# Substitutions in an antibody Fv directed at a DUF2283 domain-containing protein

The target is a bacterial DUF2283 domain-containing protein.

Target sequence: MTPTVKYRSEDNAAYIRLSQQKIVDSAEVAPDVVFDYDAEGRIVGIELLDARRQLSPELLVEAA

Starting Fv, numbered sequentially along each chain: VH: EVQLVQSGAEVKKPGESLKISCKGSGYDFNKHTIGWVRQMPGKGLEWMGIIGLLGNYIRYSPSFQGQVTISADKSITTAYLQWSSLKASDTAMYYCARLWYDGDFASYDLWGQGTLVTVSS VL: DIVMTQTPLSSPVTLGQPASISCRSSQSLLHIGGFTDLSWLQQRPGQPPRLLIYEVSNRFSGVPDRFSGSGAGTDFTLKISRVEAEDVGVYYCMQTFRSPWTFGGGTKVEIK

Co-folded model of the target and the binder:
Amino acid sequence: MTPTVKYRSEDNAAYIRLSQQKIVDSAEVAPDVVFDYDAEGRIVGIELLDARRQLSPELLVEAA
Amino acid sequence: EVQLVQSGAEVKKPGESLKISCKGSGYDFNKHTIGWVRQMPGKGLEWMGIIGLLGNYIRYSPSFQGQVTISADKSITTAYLQWSSLKASDTAMYYCARLWYDGDFASYDLWGQGTLVTVSS
Amino acid sequence: DIVMTQTPLSSPVTLGQPASISCRSSQSLLHIGGFTDLSWLQQRPGQPPRLLIYEVSNRFSGVPDRFSGSGAGTDFTLKISRVEAEDVGVYYCMQTFRSPWTFGGGTKVEIK
């Protein structure tokens, strides 16, 4: 699939979806960065908290 | 028919080893995750960990890390839960369950019948 | 760890009357992708748990429509509109939002 980005302005958080596989585990790999994993340990998505600090404004406007 | 069948009840002494099994049938076992859940006598449910069968992904609850070993044998569609040295506090019912998906959501839709483990002198 | 708190601990109910079970999580269960990782399980006496409700409000296959789930964020409710004898058992909420996955302490539904 083509990666997608979704932004929730009310929570200042973004989601980058990389796979259609199911999420079976999530781990914070750095402050405000969470990787979602599938059953094989592959990255399904990336949760970005405090998203305005970490992503460009242009991307956040398009993802909203 | 779609089912998880667990090995029979066990009566053990402290210090003994034990490996209990959970055999899946009637579905593509190797494409699903199996989780293990403990229920101590008269108590609620505790998630112990999961094994993803497409790869070698195993994740333990921190409370059970180092206390048990989760494994599987894909050739006979069986998952295992194993202790190297049982304690009396390991006395409980142990369930295996299949992780189920609807869209992005996952939960346990299929449960084994349980294996009662009794550890006493 | 996400703490799941259920109330009441015991719910004695007259046959045919409603029951309502509350579950509160220590943090929001709303995944940023738009789904909420909250399920309800039923454990009848002497039986393994079974999935009752998934993603807050969706009844699993074979679950009677007298069972309904609702809620959002940190507050969730399971309702049984008319309790039947077969509904006796312990009900658990469960979160699959963050590892370790955790359960509520359980609510025993019994006929008084």
């Amino acid at each position: 699939m083509t990666p997608t980005v979704k932004y929730r302005s009310e929570d200042n958080a973004a989601y980058i979806r990389l796979s259609q596989q199911k999420i079976v585990d999530s781990a914070e790999v750095a402050p405000d960065v969470v990787f979602d994993y599938d059953a094989e340990g592959r990255i399904v998505g990336i949760e970005l908290l405090d998203a305005r600090r970490q992503l460009s404004p242009e991307l956040l406007v398009e993802a909203a | 028919e779609v089912q998880l069948v667990q090995s029979g009840a066990e009566v053990k002494k402290p210090g003994e080893s034990l490996k209990i099994s959970c055999k899946g049938s009637g579905y593509d076992f190797n494409k699903h995750t199996i989780g293990w859940v403990r229920q101590m006598p008269g108590k609620g449910l505790e998630w112990m960990g999961i094994i993803g069968l497409l790869g070698n992904y195993i994740r333990y609850s921190p409370s059970f890390q180092g206390q048990v070993t989760i494994s599987a044998d894909k050739s006979i569609t069986t998952a295992y839960l194993q202790w190297s040295s049982l304690k009396a506090s390991d006395t409980a019912m142990y369930y295996c369950a299949r992780l189920w998906y609807d869209g992005d959501f996952a939960s346990y839709d299929l449960w084994g019948q349980g294996t009662l483990v009794t550890v006493s002198s | 760890d996400i703490v799941m708190t259920q109330t009441p601990l015991s719910s004695p109910v007259t046959l045919g009357q409603p029951a309502s079970i509350s579950c509160r999580s220590s943090q929001s269960l709303l995944h940023i992708g738009g789904f909420t990782d909250l399920s309800w399980l039923q454990q009848r006496p002497g039986q393994p748990p079974r999935l009752l409700i998934y993603e807050v409000s969706n009844r699993f296959s074979g679950v009677p429509d007298r069972f309904s789930g609702s809620g959002a964020g940190t507050d969730f409710t399971l309702k049984i509109s008319r309790v039947e004898a077969e509904d006796v058992g312990v009900y658990y909420c469960m979160q699959t939002f963050r590892s370790p996955w955790t359960f509520g302490g359980g609510t025993k539904v019994e006929i008084k």

All structures and binding effects described here are computed rather than measured.

## Trial 1: VL R98K

VL Arg98 lies in CDR-L3, and its contacts are unknown because the starting Fv cannot be placed reliably on the target. When R98K is introduced, predicted binding is weakened. The variant's placement is also uncertain, so no contact explains the loss, and the starting Fv remains the working design.

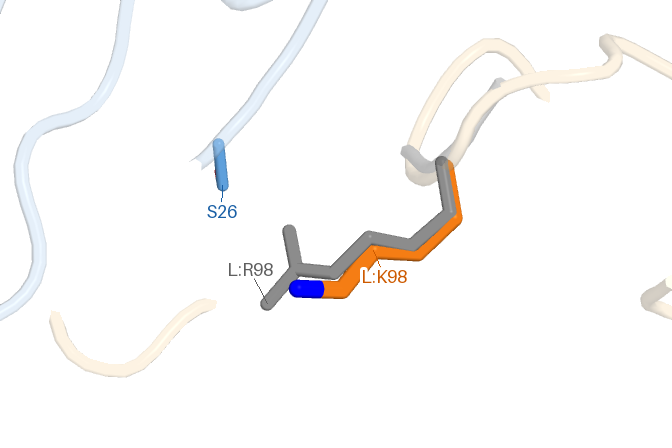
VL R98K near target Ser26, with the old binder laid onto the new pose (old side chain gray, new orange, target blue). These views use one predicted model apiece and draw its polar contacts as dashes; the discussion ignores those that don't recur across predictions.

## Trial 2: VH G52I/VL I32Y

Consider VH G52I in CDR-H2 with VL I32Y in CDR-L1, two positions without assignable contacts. Relative to the working design, predicted affinity is lowered. Both substitutions add bulk, but no dependable complex emerges to show whether that matters.

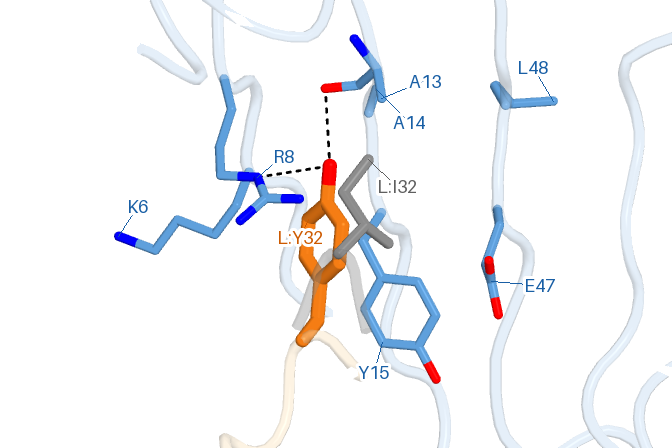
VL I32Y beside target residues including Arg8, Tyr15 and Glu47.

## Trial 3: VH Y57T/VL H31I

This variant replaces two aromatic residues whose partners are undetermined, VH Tyr57 in CDR-H2 and VL His31 in CDR-L1. It is predicted to be a weaker binder than the working design. Its orientation is unresolved, and the two effects cannot be separated.

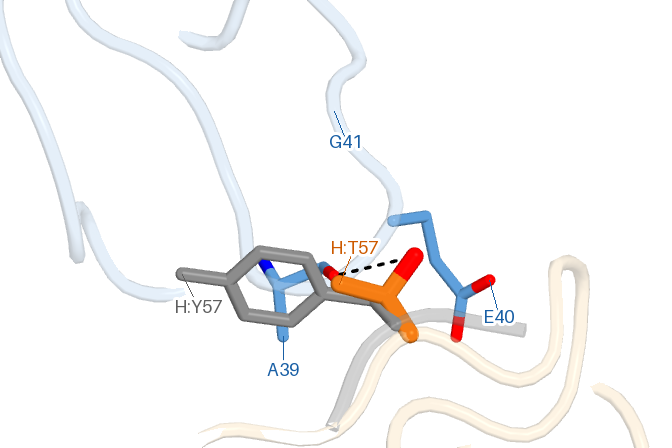
VH Y57T near target Ala39, Glu40 and Gly41, with the old binder laid onto the new pose.

## Trial 4: VH I50S

VH Ile50 in CDR-H2 likewise has no assignable partner. When the small, polar serine is introduced, predicted binding is essentially unchanged. The complex is still ill defined, and the working design keeps isoleucine.

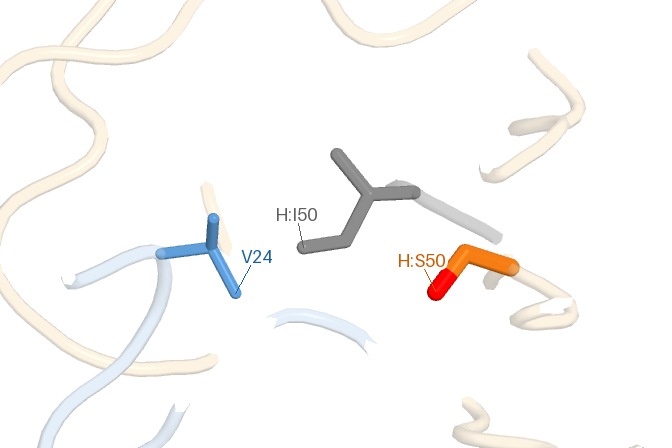
VH I50S near target Val24.

## Trial 5: VH D104Q/VL R98Y

Consider VH D104Q in CDR-H3 with VL R98Y in CDR-L3, which remove two charges whose partners are unknown. Computed affinity falls below that of the working design. Without a trustworthy structure the cause stays open, and neither substitution is kept.

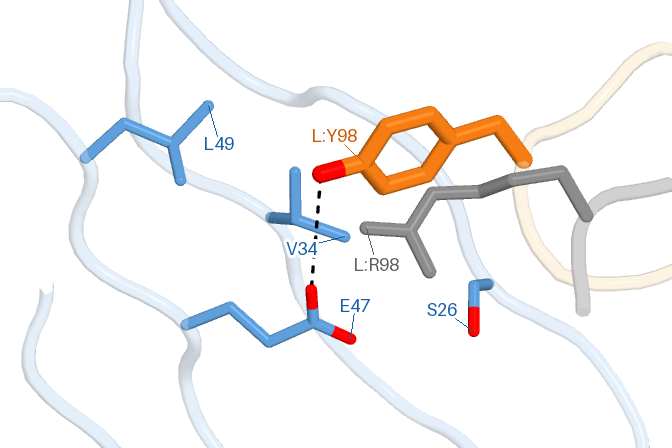
VL R98Y with target Ser26, Val34, Glu47 and Leu49.

## Trial 6: VH G103D/VL G33L

This variant gives side chains to two glycines with no established contacts, VH Gly103 in CDR-H3 and VL Gly33 in CDR-L1. It is predicted to be the stronger binder and becomes the working design.

The Fv now takes up a well-defined position. VH Asp103 forms a salt bridge and a backbone hydrogen bond with target Lys22, while VL Leu33 rests against target Tyr15. A charge pair and a hydrophobic contact may together anchor the two chains, although neither substitution can be credited alone.

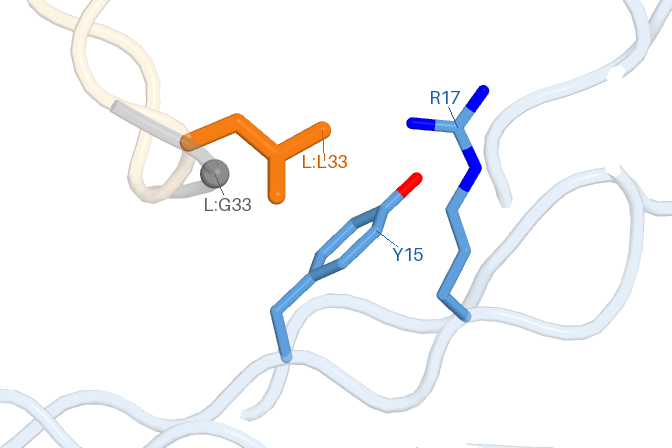
VL G33L with target Tyr15 and Arg17.

## Trial 7: VH A106W/VL I32N

VH Ala106 in CDR-H3 only grazes target Ile23, whereas VL Ile32 lies against target Arg8, Ala13, Ala14, Tyr15 and Glu47. When A106W/I32N is introduced into the working design, predicted binding is weakened.

The Fv can no longer be placed reliably. Asparagine may be too polar for the patch that isoleucine covers, or tryptophan too large for its site. Both are discarded.

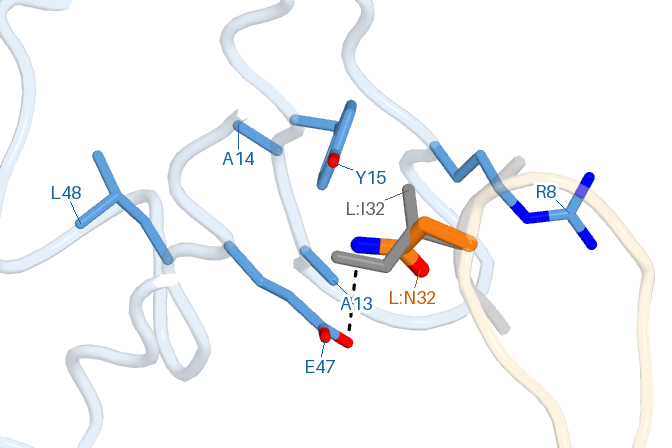
VL I32N beside target residues including Ala13, Ala14 and Tyr15.

## Trial 8: VL L33A

Consider VL L33A, which shortens the side chain resting on target Tyr15. Relative to the working design, modelled affinity is lowered.

Alanine still reaches Tyr15, but VL Ile32 loses target Arg8, and VH Tyr57 loses its hydrogen bond and packing with target Asp25. New backbone hydrogen bonds from VH Leu54 and Gly55 to target Glu40 apparently do not compensate. Leucine stays, its bulk probably helping to set the angle of the Fv.

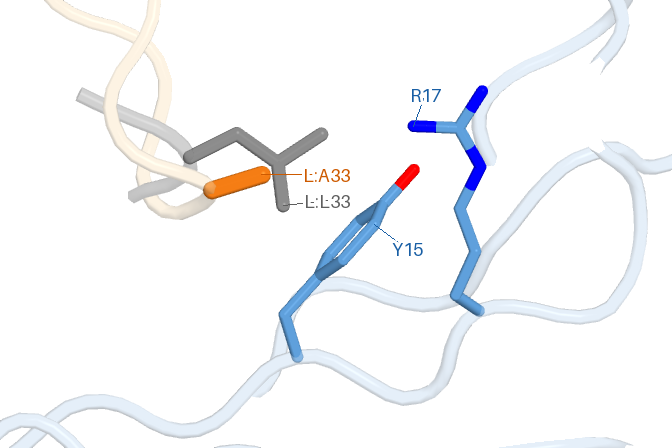
VL L33A with target Tyr15 and Arg17.

## Trial 9: VH L54H

The VH L54H variant alters a CDR-H2 residue that leans on target Glu40. It is predicted to bind neither more strongly nor more weakly than the working design.

Histidine keeps that contact, and VH Thr33 gains one with target Ala39. This target loop seems to accept either side chain, and leucine is retained.

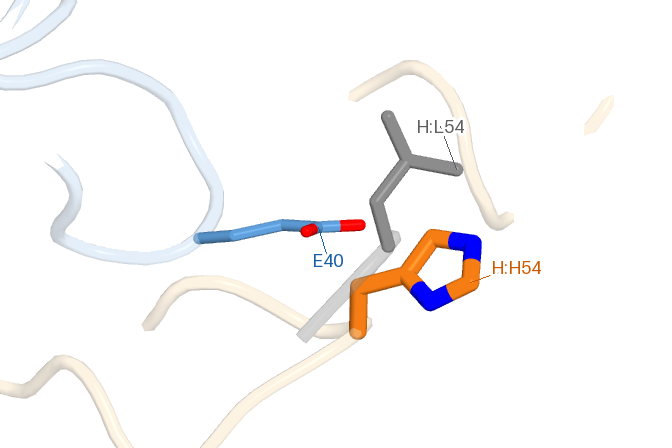
VH L54H with target Glu40.

## Trial 10: VH A106L

VH Ala106 makes only glancing contact with target Ile23. When A106L is introduced, predicted binding is improved, and the substitution joins the working design.

Leucine packs against target Val24, plausibly covering nonpolar surface beyond alanine's reach. VH Ile50 now meets target Asp25, VL Phe35 meets target Ile23, and VL Arg98 hydrogen-bonds to target Ser26. In exchange, VH Asp104 loses a salt bridge with target Arg17, and VL Ile32 leaves target Glu47.

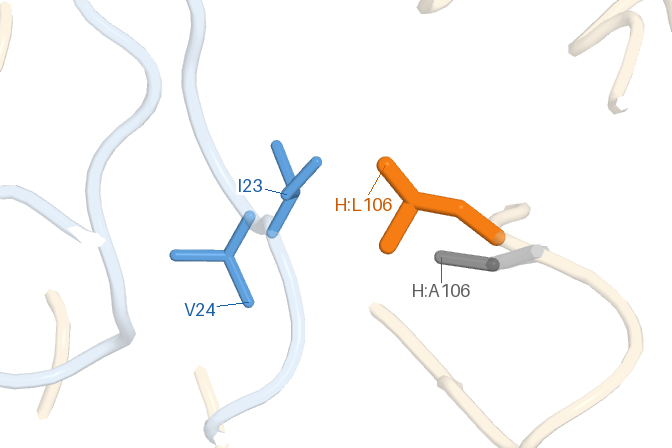
VH A106L with target Ile23 and Val24.

## Trial 11: VH I50V/R59I

Consider VH I50V/R59I in CDR-H2, where both original residues touch target Asp25 and Arg59 forms a salt bridge with it. Relative to the working design, predicted affinity is lowered.

VH Val50 has no stable contact, and Ile59 scarcely reaches the aspartate. VH Tyr57 also loses it, and VH Asp103 loses its salt bridge, although VH Tyr101 gains target Ala39. Stripping partners from target Asp25 is the likely cost, but the share of each substitution is unknown.

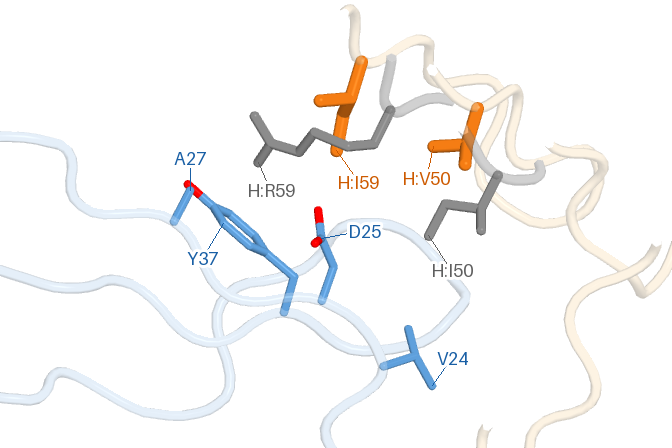
VH I50V/R59I with target Val24, Asp25, Ala27 and Tyr37.

## Trial 12: VH R59Y

The VH R59Y variant changes only the arginine paired with target Asp25. It is predicted to be a far weaker binder than the working design.

Tyrosine finds no lasting contact, and VH Ile50 and Tyr57 both disengage from the aspartate. Contacts appear elsewhere with target Asp36, Ala39 and Glu40, seemingly to little benefit. The arginine, which is kept, probably both complements the charge and holds its neighbours in place.

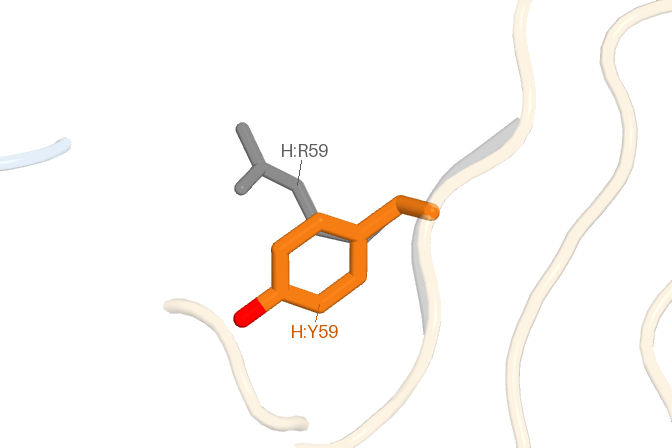
VH R59Y, with the old binder laid onto the new pose and no target residue near enough to draw.

## Trial 13: VL W101R

VL Trp101 in CDR-L3 only brushes target Val24 and Asp25. When W101R is introduced into the working design, computed binding is improved, and the substitution is carried forward.

Arginine donates a hydrogen bond to the backbone of target Val24 and forms a salt bridge with Asp25. VL Ser99 gains packing against target Ala27, and VH Tyr101 against target Ala39. These gains appear to outweigh the loss of the salt bridge between VH Asp103 and target Lys22.

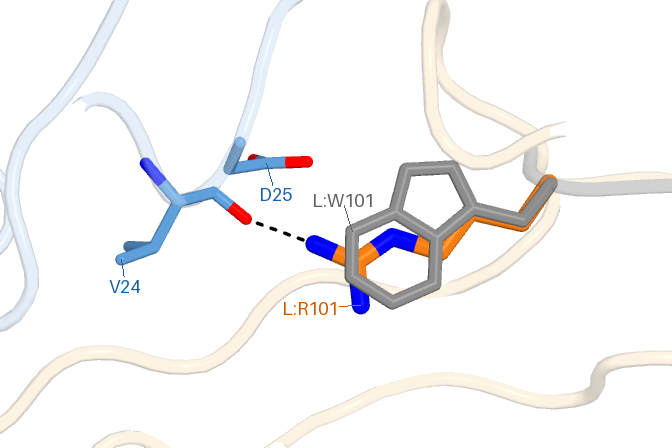
VL W101R with target Val24 and Asp25.

## Trial 14: VL R101Y

Consider VL R101Y, which replaces the arginine engaging target Asp25 and the Val24 backbone. Relative to the working design, predicted affinity is sharply lowered.

Tyrosine preserves the hydrogen bond but not the salt bridge. The recently gained contacts with target Ala27 and Ala39 disappear, while VH Leu99 gains target Val24. Since both tryptophan and tyrosine fare worse than arginine, positive charge is probably what matters here.

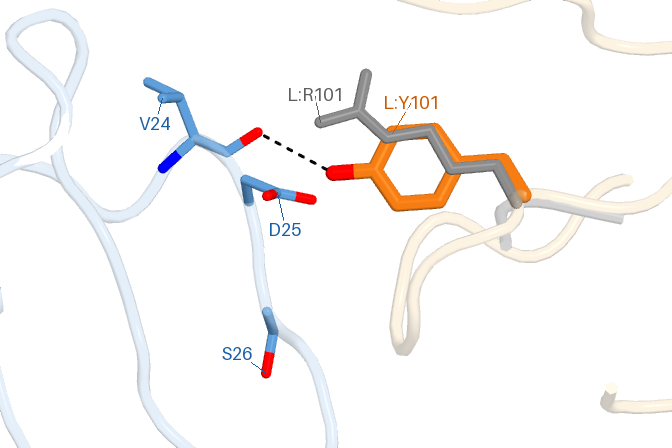
VL R101Y with target Val24, Asp25 and Ser26.

## Trial 15: VH L54Y/VL R98N

VH Leu54 touches target Glu40, while VL Arg98 hydrogen-bonds to target Ser26, lies against Val34 and forms a salt bridge with Glu47. The L54Y/R98N variant is predicted to be a much weaker binder than the working design.

VH Tyr54 maintains its contact, but VL Asn98 retains only a faint one with target Ser26, and VL Phe97 settles against target Ile23 and Ser26. Losing the arginine's reach and charge is a plausible cause, though the tyrosine may contribute.

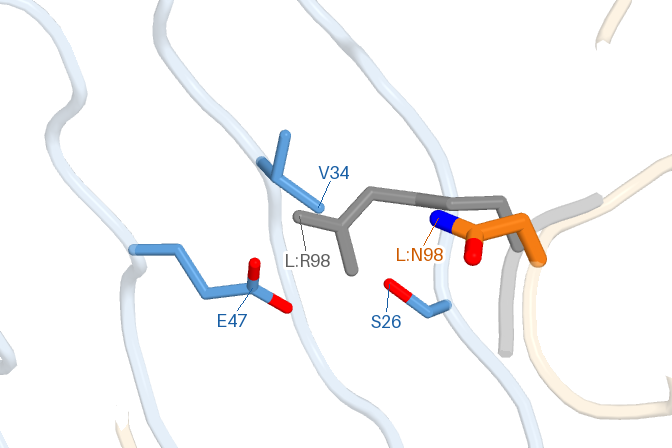
VL R98N with target Ser26, Val34 and Glu47.

## Trial 16: VH L53P/VL F97H

VH Leu53 in CDR-H2 has no persistent contact, and VL Phe97 in CDR-L3 just skims target Ser26. When L53P/F97H is introduced, predicted binding is improved, and both enter the working design.

Proline only grazes target Ala39, as histidine does target Ser26. VH Thr33 gains packing with target Ala39 as VH Tyr101 loses it, and VL Ile32 regains target Glu47. VH Arg59 no longer packs against target Asp25, nor VL His31 against target Tyr15. These exchanges do not clearly explain the gain, which may instead reflect loop shape.

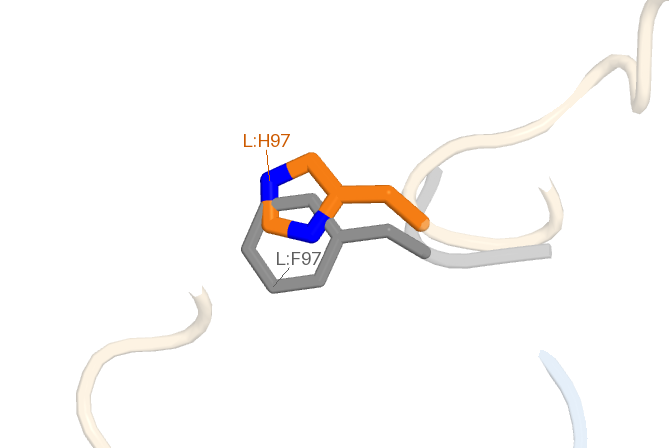
VL F97H, with no target residue near enough to draw.

## Trial 17: VH N56H/VL R98I

Consider VH N56H/VL R98I. VH Asn56 in CDR-H2 hardly reaches target Glu40, while VL Arg98 lies against target Val34 and pairs with Glu47. Relative to the working design, expected affinity is lowered.

VH His56 hydrogen-bonds to target Glu40, and VH Leu106 gains target Ile23. VL Ile98 preserves the packing but cannot form the salt bridge, which may be the deciding loss, although the pair leaves this unproven.

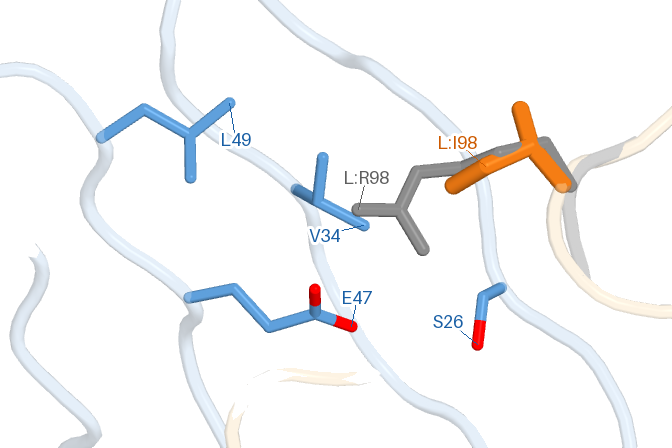
VL R98I with target Ser26, Val34, Glu47 and Leu49.

## The combined design: VH L53P/G103D/A106L and VL G33L/F97H/W101R

The working design from trial 16 is the best overall. It is predicted to bind far better than the starting Fv, through a confidently modelled interface.

Final sequence: VH: EVQLVQSGAEVKKPGESLKISCKGSGYDFNKHTIGWVRQMPGKGLEWMGIIGPLGNYIRYSPSFQGQVTISADKSITTAYLQWSSLKASDTAMYYCARLWYDDDFLSYDLWGQGTLVTVSS VL: DIVMTQTPLSSPVTLGQPASISCRSSQSLLHILGFTDLSWLQQRPGQPPRLLIYEVSNRFSGVPDRFSGSGAGTDFTLKISRVEAEDVGVYYCMQTHRSPRTFGGGTKVEIK

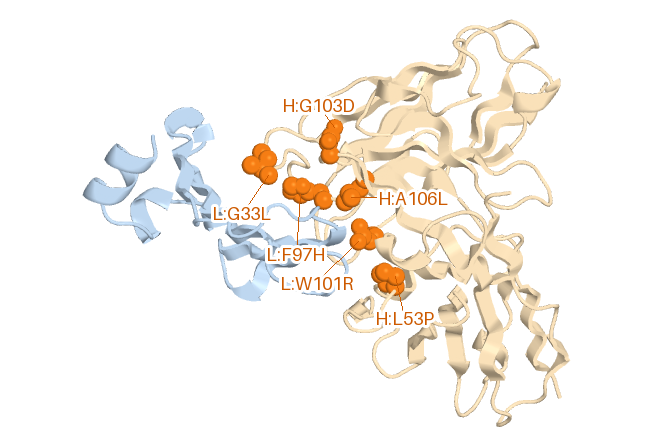
The final complex, with the target pale blue, the binder pale orange and side chains that differ from the start as orange spheres.

The predictions chiefly favor positive charge around target Asp25. VH Arg59 and VL Arg101 both form salt bridges with it, supported by a hydrogen bond from VH Tyr57 and packing from VH Ile50. Complementary charge also appears useful at VL Arg98, facing target Glu47, and VH Asp103, facing target Lys22, although that evidence comes mostly from paired substitutions.

Aliphatic side chains are favored over the nonpolar patches: VH Leu106 on target Val24, VL Leu33 on target Tyr15 and, less directly tested, VL Ile32 across target Ala13 to Tyr15. VH position 54 accepts leucine or histidine.

The predictions most clearly disfavor tyrosine in place of either arginine at target Asp25, followed by alanine at VL 33 or VH 106. Every variant replacing VL Ile32 or Arg98 also fares worse, including the lysine at VL 98 tested before the complex was well defined, which suggests that charge alone may not suffice there.